# Nanobody mutations against the biofilm growth-associated repressor

The target, the bacterial biofilm growth-associated repressor: MTRPSSVRKARTQVLKAMAHPSRLLILETLAEGERCVCDLQKLVGSDLSTVSKHLSLMRRAGLLEDRRQGLQVFYRLRVPCVMSFFACVDAVRDEGPPVQLVVSRRRA

The starting nanobody, numbered sequentially along its chain: EVQLVESGGGVVQPGGSLRLSCAASGFNFIIAILYWYRQAAGIERELIARIFSSGYISYVDSVKGRFTISRDNSENTMYLQMNSLRAEDTGLYYCAALIFDPARNQLTKYWGQGTLVTVSS

Structure prediction before any mutation:
């Protein structure tokens, strides 16, 4: 049985893993599909050690998965629903239409 | 139903300008990644510009400095301002959107029907 403080701690770890401009950019890039670390480094414009730390932090938080292919490491988004979370974040700033997460009208 | 409808294509002389629009409906526009592609005759469809929900923008080298992608989340509309047009820019221009589908728990890319741009003297 998961205790309430453990749930809040786990949520905090995931939120902290997203709380950086470079990591948010990486998340959106990986929404398009898997990318090698070299491509993510070019995107972020930081040195390899910095990008690797970003990727490791997000992987440990459960946001990303990695796989190796030869000498390259590829990352993919494990939890695509995170893209819907940004609607809630943006609604705090009142910059778009109302949040419309998980809307289903089908009765078949 | 997801819909993407391009407009603003037409015939223009070299050096001229056009502004394309992509009207979107049936999905949460503000969190979508949006794209412009083009397809010249006999050539594969080419990504030319994209804009993330966060505002990050990228272009293919051949259009940098001449084309500007933008999005208006209040109007559910994406734009492509095309300046200094060249004959090589002639083609069918498509908008596309990458959208989270909660029913399938996956990201899916949807396409418009295209708008024709012809650059000729």
């Amino acid at each position: 049985m998961t205790r309430p403080s453990s749930v809040r701690k786990a949520r905090t770890q995931v939120l902290k893993a997203m709380a950086h401009p470079s990591r948010l950019l990486i998340l959106e890039t990986l929404a398009e599909g898997e990318r090698c670390v070299c491509d993510l480094q070019k995107l972020v414009g930081s040195d390899l050690s910095t990008v690797s730390k970003h990727l490791s932090l997000m992987r440990r938080a459960g946001l990303l998965e990695d796989r190796r292919q030869g000498l390259q490491v590829f990352y993919r988004l494990r939890v695509p629903c995170v893209m819907s979370f940004f609607a809630c974040v943006d609604a705090v700033r009142d910059e778009g239409p109302p949040v419309q997460l998980v809307v289903s009208r089908r009765r078949a | 139903e997801v819909q993407l409808v391009e407009s603003g294509g037409g015939v223009v002389q070299p050096g001229g300008s056009l502004r394309l629009s992509c009207a979107a409906s049936g999905f949460n526009f503000i969190i979508a990644i949006l794209y412009w592609y083009r397809q010249a005759a006999g050539i594969e469809r080419e990504l030319i510009a994209r804009i993330f929900s966060s505002g990050y923008i990228s272009y293919v080298d051949s259009v940098k400095g001449r084309f500007t992608i933008s999005r208006d989340n209040s109007e559910n509309t994406m734009y492509l301002q095309m300046n200094s047009l060249r004959a090589e820019d002639t083609g069918l221009y498509y908008c596309a959107a990458l959208i989270f589908d909660p029913a399938r728990n996956q990201l899916t890319k949807y396409w418009g029907q295209g708008t024709l741009v012809t650059v000729s003297s």

All structures and binding outcomes described here were computed, and none was measured.

## I30→V/Y35→R

This pair of CDR1 mutations was predicted to be damaging relative to the starting nanobody, the first template. Binder I30 had rested against target P97, while binder Y35 had packed against target E32 and hydrogen-bonded to it. The mutant could not be placed reliably, so there were no new contacts to read, and neither mutation could be blamed alone. Both were dropped.

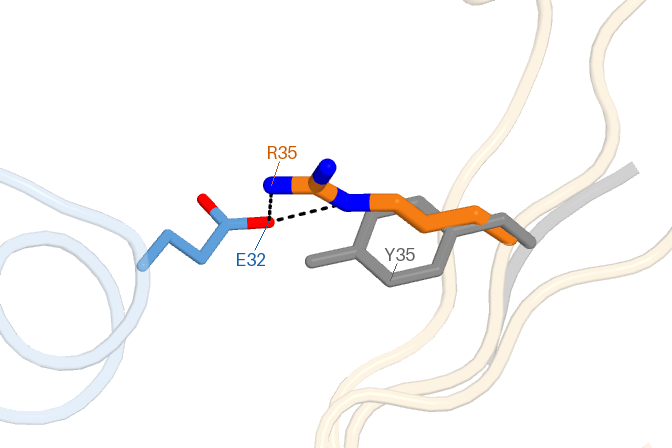
Binder Y35→R beside target E32, with the old side chain in gray, the new one in orange and the target in blue. The close-ups each come from a single predicted structure, whose polar contacts are dashed; the text counts only contacts that most of the models share.

## F100→Y

The CDR3 mutation F100→Y was predicted to be advantageous. Phenylalanine had lain against target P80 and C81. Tyrosine kept those contacts and also reached target S84, although binder L107 lost touch with target M83. A ring with a polar tip may suit a hydrophobic patch bordered by serine, but no new hydrogen bond was modelled. This design became the template.

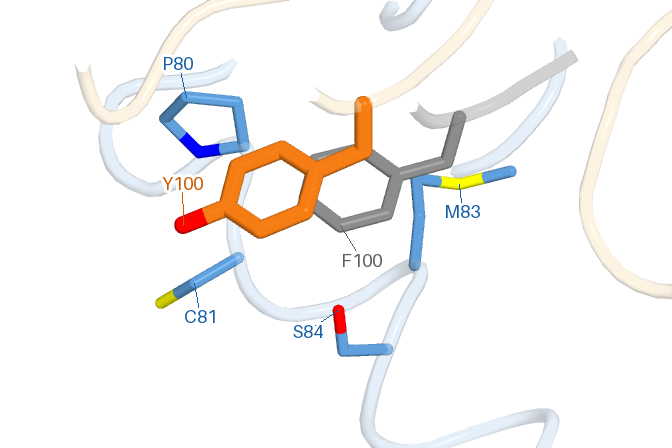
Binder F100→Y with target P80, C81, M83 and S84.

## R50→L/S54→P

Together, R50→L and S54→P in CDR2 were predicted to be severely damaging. Binder R50 had formed a salt bridge with target E32, despite the like charge of nearby target R35, and binder S54 had hydrogen-bonded to target E28 through its backbone and side chain. No dependable pose emerged. Leucine has no charge, and proline has neither a backbone NH nor a hydroxyl, so either could have removed a polar anchor. The template was unchanged.

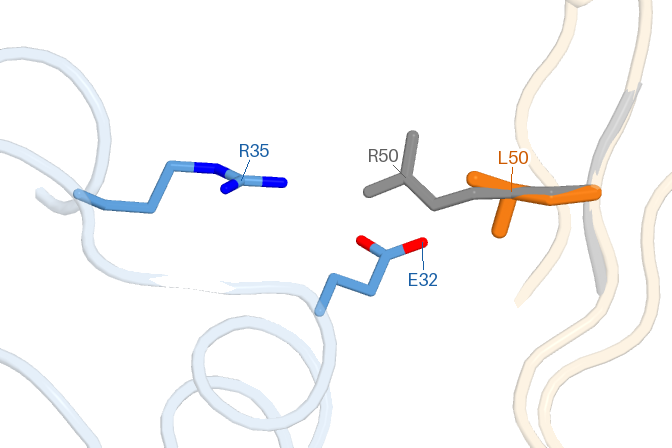
Binder R50→L laid onto the earlier design's pose, near target E32 and R35.

## S53→K/G55→F

The prediction for S53→K/G55→F was strongly damaging, and neither mutation was kept. Binder S53 had made backbone and side-chain hydrogen bonds to target E28, whereas binder G55 had no consistent partner. The mutant's position on the target was uncertain. Lysine may have been too long to replace serine, even with a charge that complements glutamate, or losing glycine may have strained the CDR2 turn.

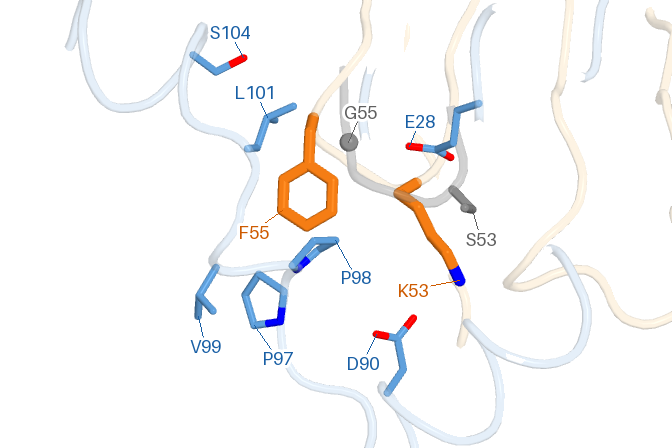
Binder S53→K/G55→F laid onto the earlier design's pose, with target residues including E28, D90 and P97.

## L107→N

L107→N in CDR3 was predicted to be tolerated, with no clear gain or loss. Leucine's packing against target A31 and P80 gave way to a hydrogen bond from asparagine to the backbone of A31, and binder Y100 lost its contact with target S84. The new polar interaction may have roughly offset the lost packing. The template kept L107.

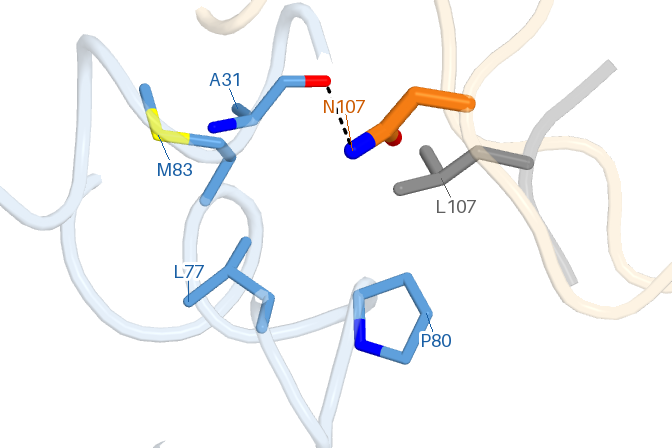
Binder L107→N with target A31, L77, P80 and M83.

## I31→V/Y100→R

Combining I31→V with Y100→R was predicted to be highly damaging. In the template, binder I31 touched target M83 and A87, and binder Y100 covered target P80, C81 and S84. The mutant had no trustworthy pose. A flexible, charged arginine was plausibly a poor substitute for a ring on this largely nonpolar patch, but its effect could not be separated from that of valine. Neither was carried forward.

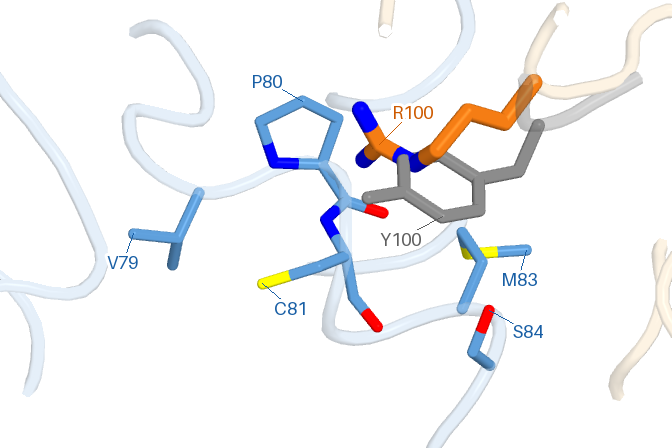
Binder Y100→R laid onto the earlier design's pose, with target V79, P80, C81, M83 and S84.

## L107→Y

L107→Y came out as tolerated, about level with the template in the prediction. Tyrosine retained leucine's contacts with target A31 and P80, extended to target L77 and M83, and hydrogen-bonded to the backbone of P80. Elsewhere, binder F52 lost its packing against target E32, as did binder Y100 against target S84. Local gains therefore seemed to be balanced by losses across the interface, and L107 stayed.

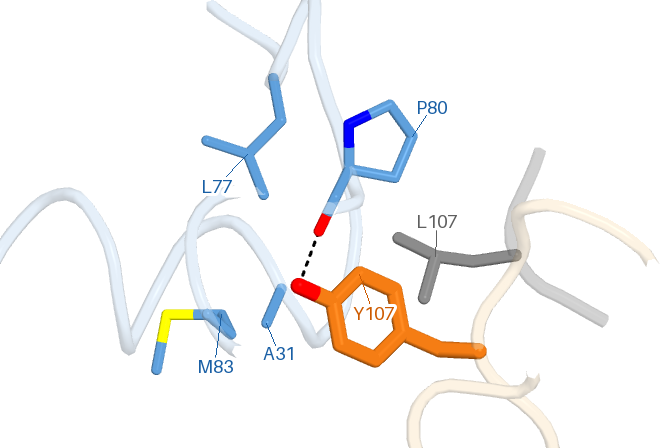
Binder L107→Y among target A31, L77, P80 and M83.

## I31→G

Removing a CDR1 side chain with I31→G was predicted to be advantageous. Isoleucine had packed against target M83 and A87, which glycine only grazed. The nanobody shifted, bringing binder I33 and L107 against target M83 while binder Y100 lost target S84. Less bulk or a more flexible backbone may have let the neighboring residues settle better against this helix. The design became the template, carrying G31 and Y100.

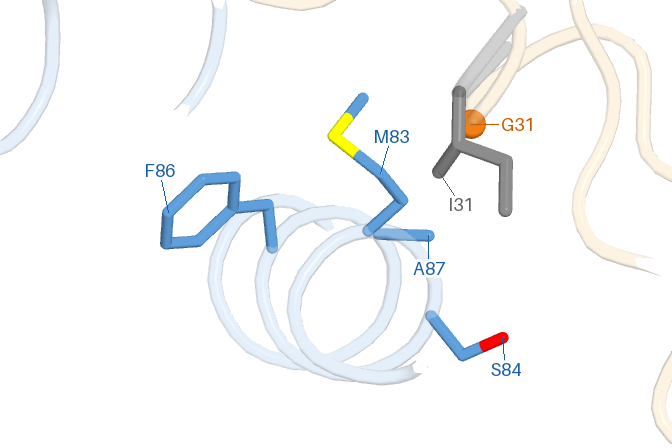
Binder I31→G with target M83, S84, F86 and A87.

## S53→D

On its own, S53→D was predicted to be severely damaging. Serine had donated hydrogen bonds to target E28 from its backbone and hydroxyl, and no reliable placement was found for the mutant. Aspartate would remove the hydroxyl donor and set a negative charge beside the glutamate, making repulsion a likely explanation. The template retained S53.

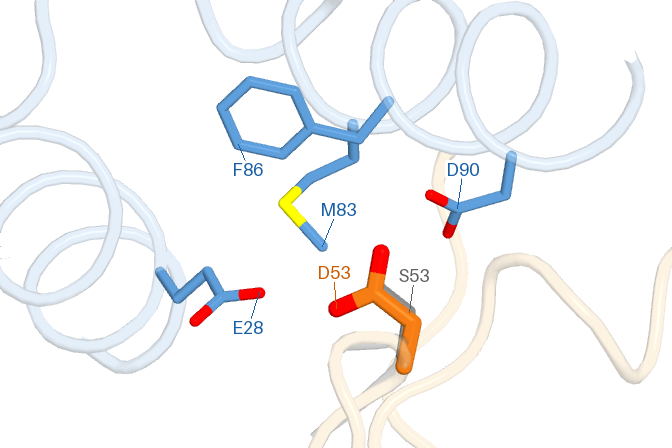
Binder S53→D with target E28, M83, F86 and D90.

## Y35→W

Y35→W was damaging in the prediction and was not kept. Like tyrosine, tryptophan packed against target E32 and hydrogen-bonded to it, but binder L98 no longer touched that glutamate. The larger ring may have disturbed the packing around E32 even though it preserved the same kinds of interaction itself.

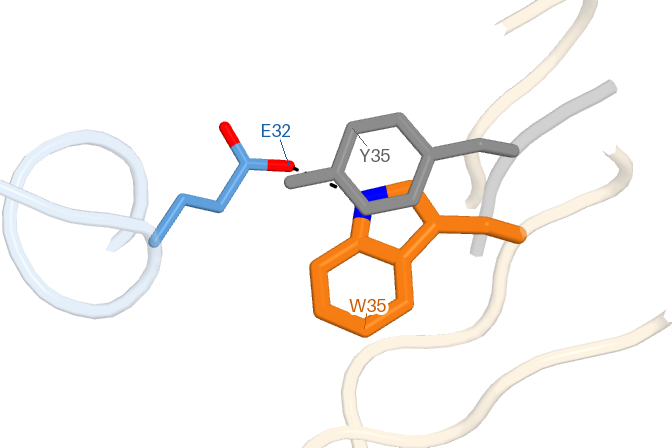
Binder Y35→W next to target E32.

## Q106→E

The CDR3 mutation Q106→E was predicted to be tolerated, with little net change. Glutamine had only brushed target P80, and glutamate did the same. With so little contact, the added charge apparently had nothing to attract or repel. The template kept Q106.

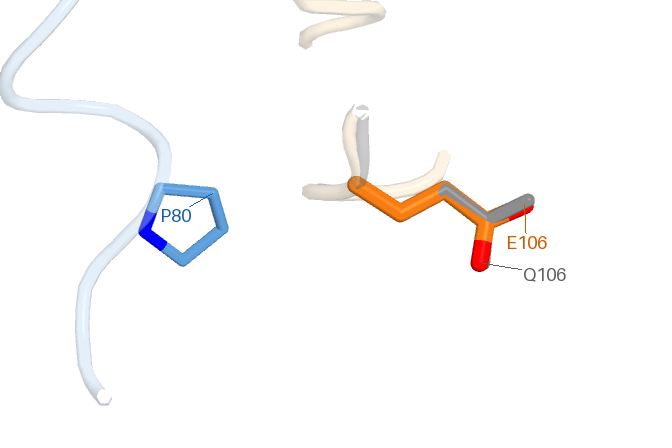
Binder Q106→E near target P80.

## Y35→R/S54→L

A strongly damaging outcome was predicted for Y35→R/S54→L. Binder Y35 had hydrogen-bonded to target E32 and packed against it, and binder S54 had hydrogen-bonded to target E28. The mutant gave no credible pose. Leucine could not replace the serine hydroxyl, nor arginine the tyrosine ring, so the fit around both glutamates may have suffered. Both mutations were discarded.

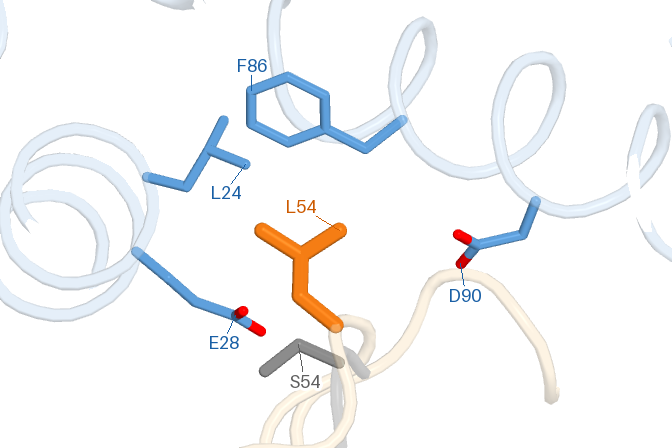
Binder S54→L with target L24, E28, F86 and D90.

## I33→S/L107→N

The pair I33→S/L107→N was predicted to be advantageous. Binder I33 had packed against target M83, which serine scarcely reached. Binder L107 had contacted target A31, P80 and M83, whereas asparagine hydrogen-bonded to the backbone of P80. The pose moved: binder S53 lost its hydrogen bonds to target E28, and binder R50 stopped packing against target E32 but kept its salt bridge.

These contact changes, mostly losses, did not explain the gain. L107→N alone had been neutral on an earlier template, which hinted at a role for the smaller residue at position 33, but the mutations may have acted together. Both joined G31 and Y100 in the new template.

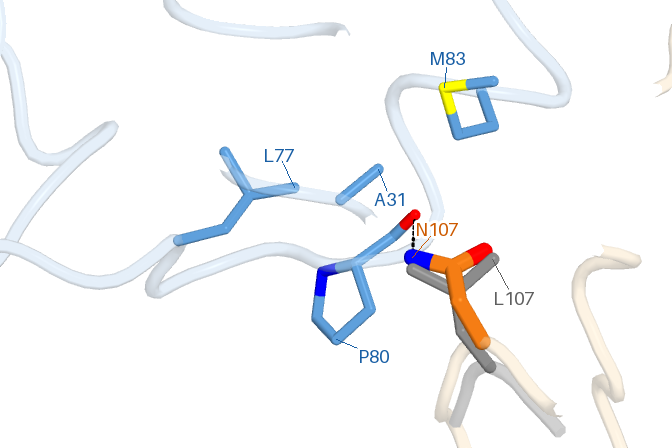
Binder L107→N beside target A31, L77, P80 and M83.

## Y35→R

As a single mutation, Y35→R was predicted to be severely damaging. The binder's new arginine still packed against target E32 and replaced tyrosine's hydrogen bond with a salt bridge. The nanobody shifted, with binder R50 regaining its packing against E32 and binder N107 losing its bond to the backbone of target P80.

Since binder R50 already paired with target E32 and lay near target R35, another arginine may have crowded the site with positive charge. Whatever the cause, the new salt bridge did not compensate for losing tyrosine, and Y35 stayed.

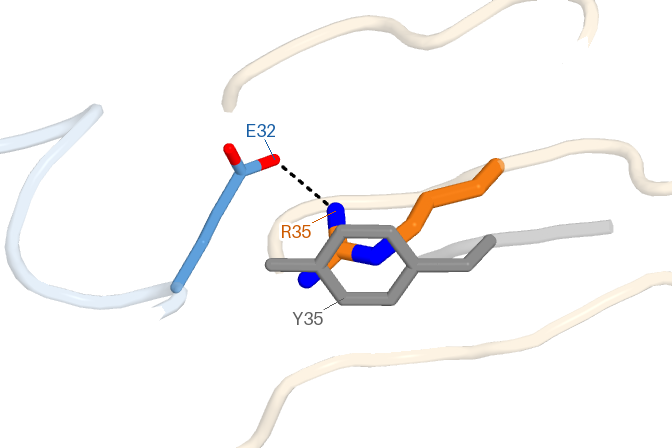
Binder Y35→R with target E32.

## S33→Y

S33→Y was predicted to be damaging. Where serine had hardly touched target M83, tyrosine packed against target E28, A31, E32 and M83 and hydrogen-bonded to the backbone of E28. In the shifted pose, binder N107 gained a bond to the backbone of target A31 and contact with M83. However, binder F52 lost target L25, binder L98 lost target A31, and the backbone of binder S54 no longer bonded to target E28. The large ring seemed to win its contacts at the expense of established ones, and S33 was retained.

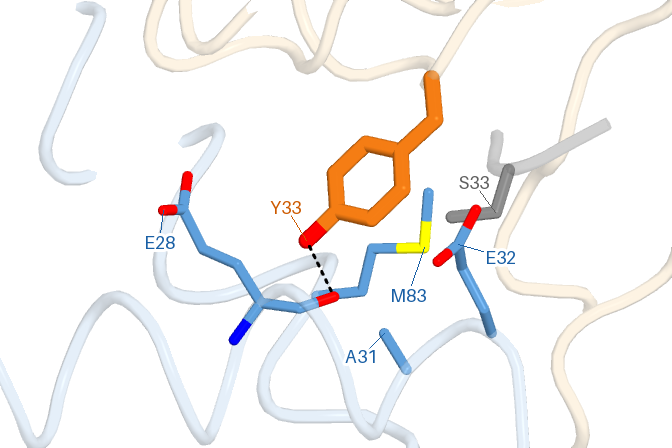
Binder S33→Y among target E28, A31, E32 and M83.

## S33→L/Q106→E

The combination S33→L/Q106→E was computed to be damaging and left the template unchanged. Leucine packed against target M83, which serine had only skimmed, while binder position 106 remained at the edge of target P80. As the pose shifted, binder S53 regained a hydrogen bond to target E28, and binder N107 switched from the backbone of target P80 to that of A31. The contacts offered no obvious reason for the decline, though added bulk at position 33 may have seated the nanobody less well.

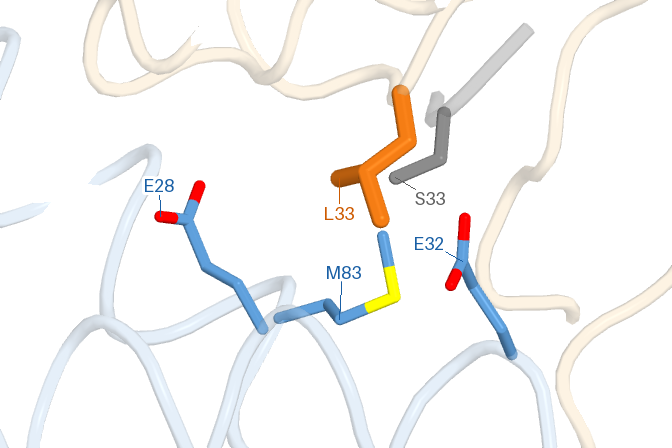
Binder S33→L with target E28, E32 and M83.

## Q106→E on the S33/N107 template

By itself, Q106→E was again predicted to be tolerated, without a gain, and it was not adopted. Both glutamine and glutamate made only glancing contact with target P80. Because this design shared its template with the preceding one, it pointed to leucine at binder position 33 as the likelier source of that pair's decline.

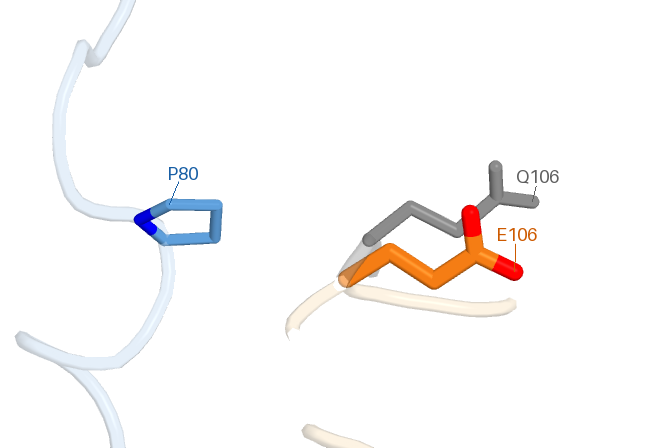
Binder Q106→E near target P80, with the old binder laid onto the new pose.

## R50→K/S54→T

R50→K/S54→T was predicted to be highly damaging, although both substitutions were conservative. Lysine kept arginine's salt bridge to target E32, added packing there, and remained near target R35. Threonine kept a side-chain hydrogen bond to target E28 and packed against it, but lacked the backbone bond that serine had made. That loss, or lysine's shorter reach and different hydrogen-bonding geometry, may have mattered. The design did not distinguish between them, and neither mutation was kept.

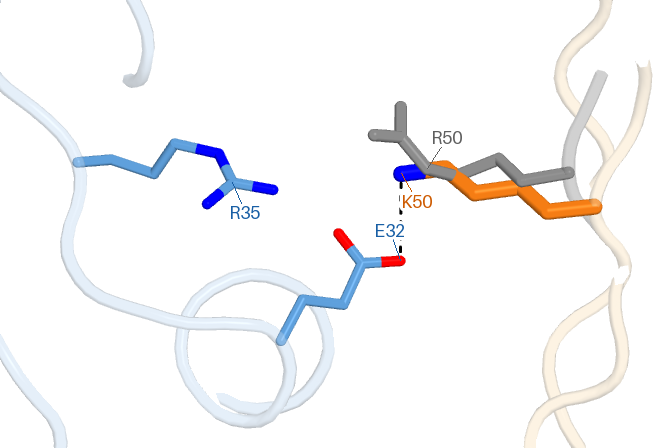
Binder R50→K with target E32 and R35.

## S53→N/Y56→F

The prediction for S53→N/Y56→F was damaging, so the template stood. Binder S53 had lightly touched target E28 and D90, and asparagine made similarly faint contact with target E28 and M83. Phenylalanine preserved tyrosine's packing against target L25 and L43, and binder I30 gained contact with target G96. These small changes did not account for the outcome or single out either mutation.

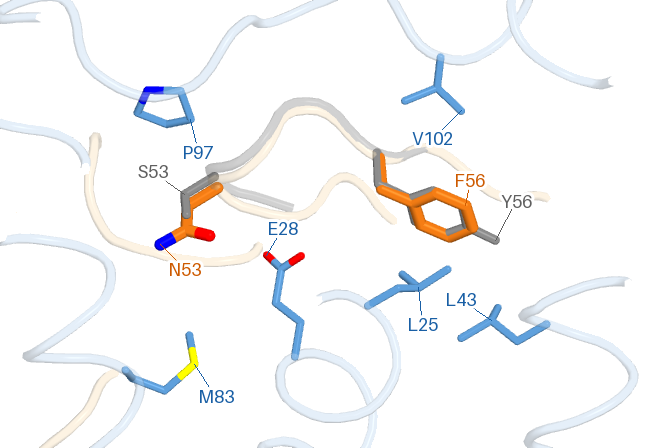
Binder S53→N/Y56→F with target residues including L25, E28, L43 and M83, the old binder laid onto the new pose.

## I31→G/I33→S/F100→Y/L107→N taken together

The best design overall was the template that emerged from I33→S/L107→N, which also carried F100→Y and I31→G. Together these mutations were predicted to be strongly advantageous over the starting nanobody, and the interface was modelled with moderate confidence.

Its sequence: EVQLVESGGGVVQPGGSLRLSCAASGFNFIGASLYWYRQAAGIERELIARIFSSGYISYVDSVKGRFTISRDNSENTMYLQMNSLRAEDTGLYYCAALIYDPARNQNTKYWGQGTLVTVSS

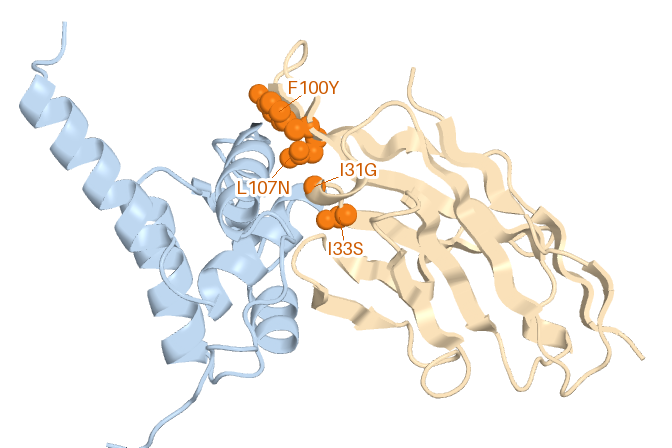
The whole final complex, with the target in pale blue, the binder in pale orange and the side chains that differ from the start as orange spheres.

## What the predictions favored against this target

The predictions favored a closely fitted set of polar partners for target E28 and E32. Binder Y35 hydrogen-bonded to E32, binder R50 supplied its salt bridge, and binder S54 held E28 through both backbone and hydroxyl. Every design that altered one of these binder residues fared worse, although only position 35 was changed alone. Serine was also favored at binder position 53, even though its hydrogen bonds were absent from the final pose.

Aromatic and nonpolar side chains surrounded this polar center. Binder F52 lay over target L25, E28, T29 and E32, binder Y56 over target L25 and L43, and binder L98 over target A31 and E32, while binder I30 reached target E95. Against target P80 and C81, tyrosine was preferred to phenylalanine at binder position 100. Binder position 107 accepted leucine, tyrosine or asparagine, the last bonding to the target backbone, and position 106 accepted glutamine or glutamate. Facing target M83, small residues were favored: glycine at binder position 31 and, on less direct evidence, serine at 33.

On the binder, the predictions argued against arginine or tryptophan at position 35, aspartate at 53 and bulk at 33. Designs with paired mutations also cast doubt on replacing R50, S54 or the ring at 100. Extra contacts or an added salt bridge were not enough to make a mutation favorable, particularly when established contacts were lost elsewhere.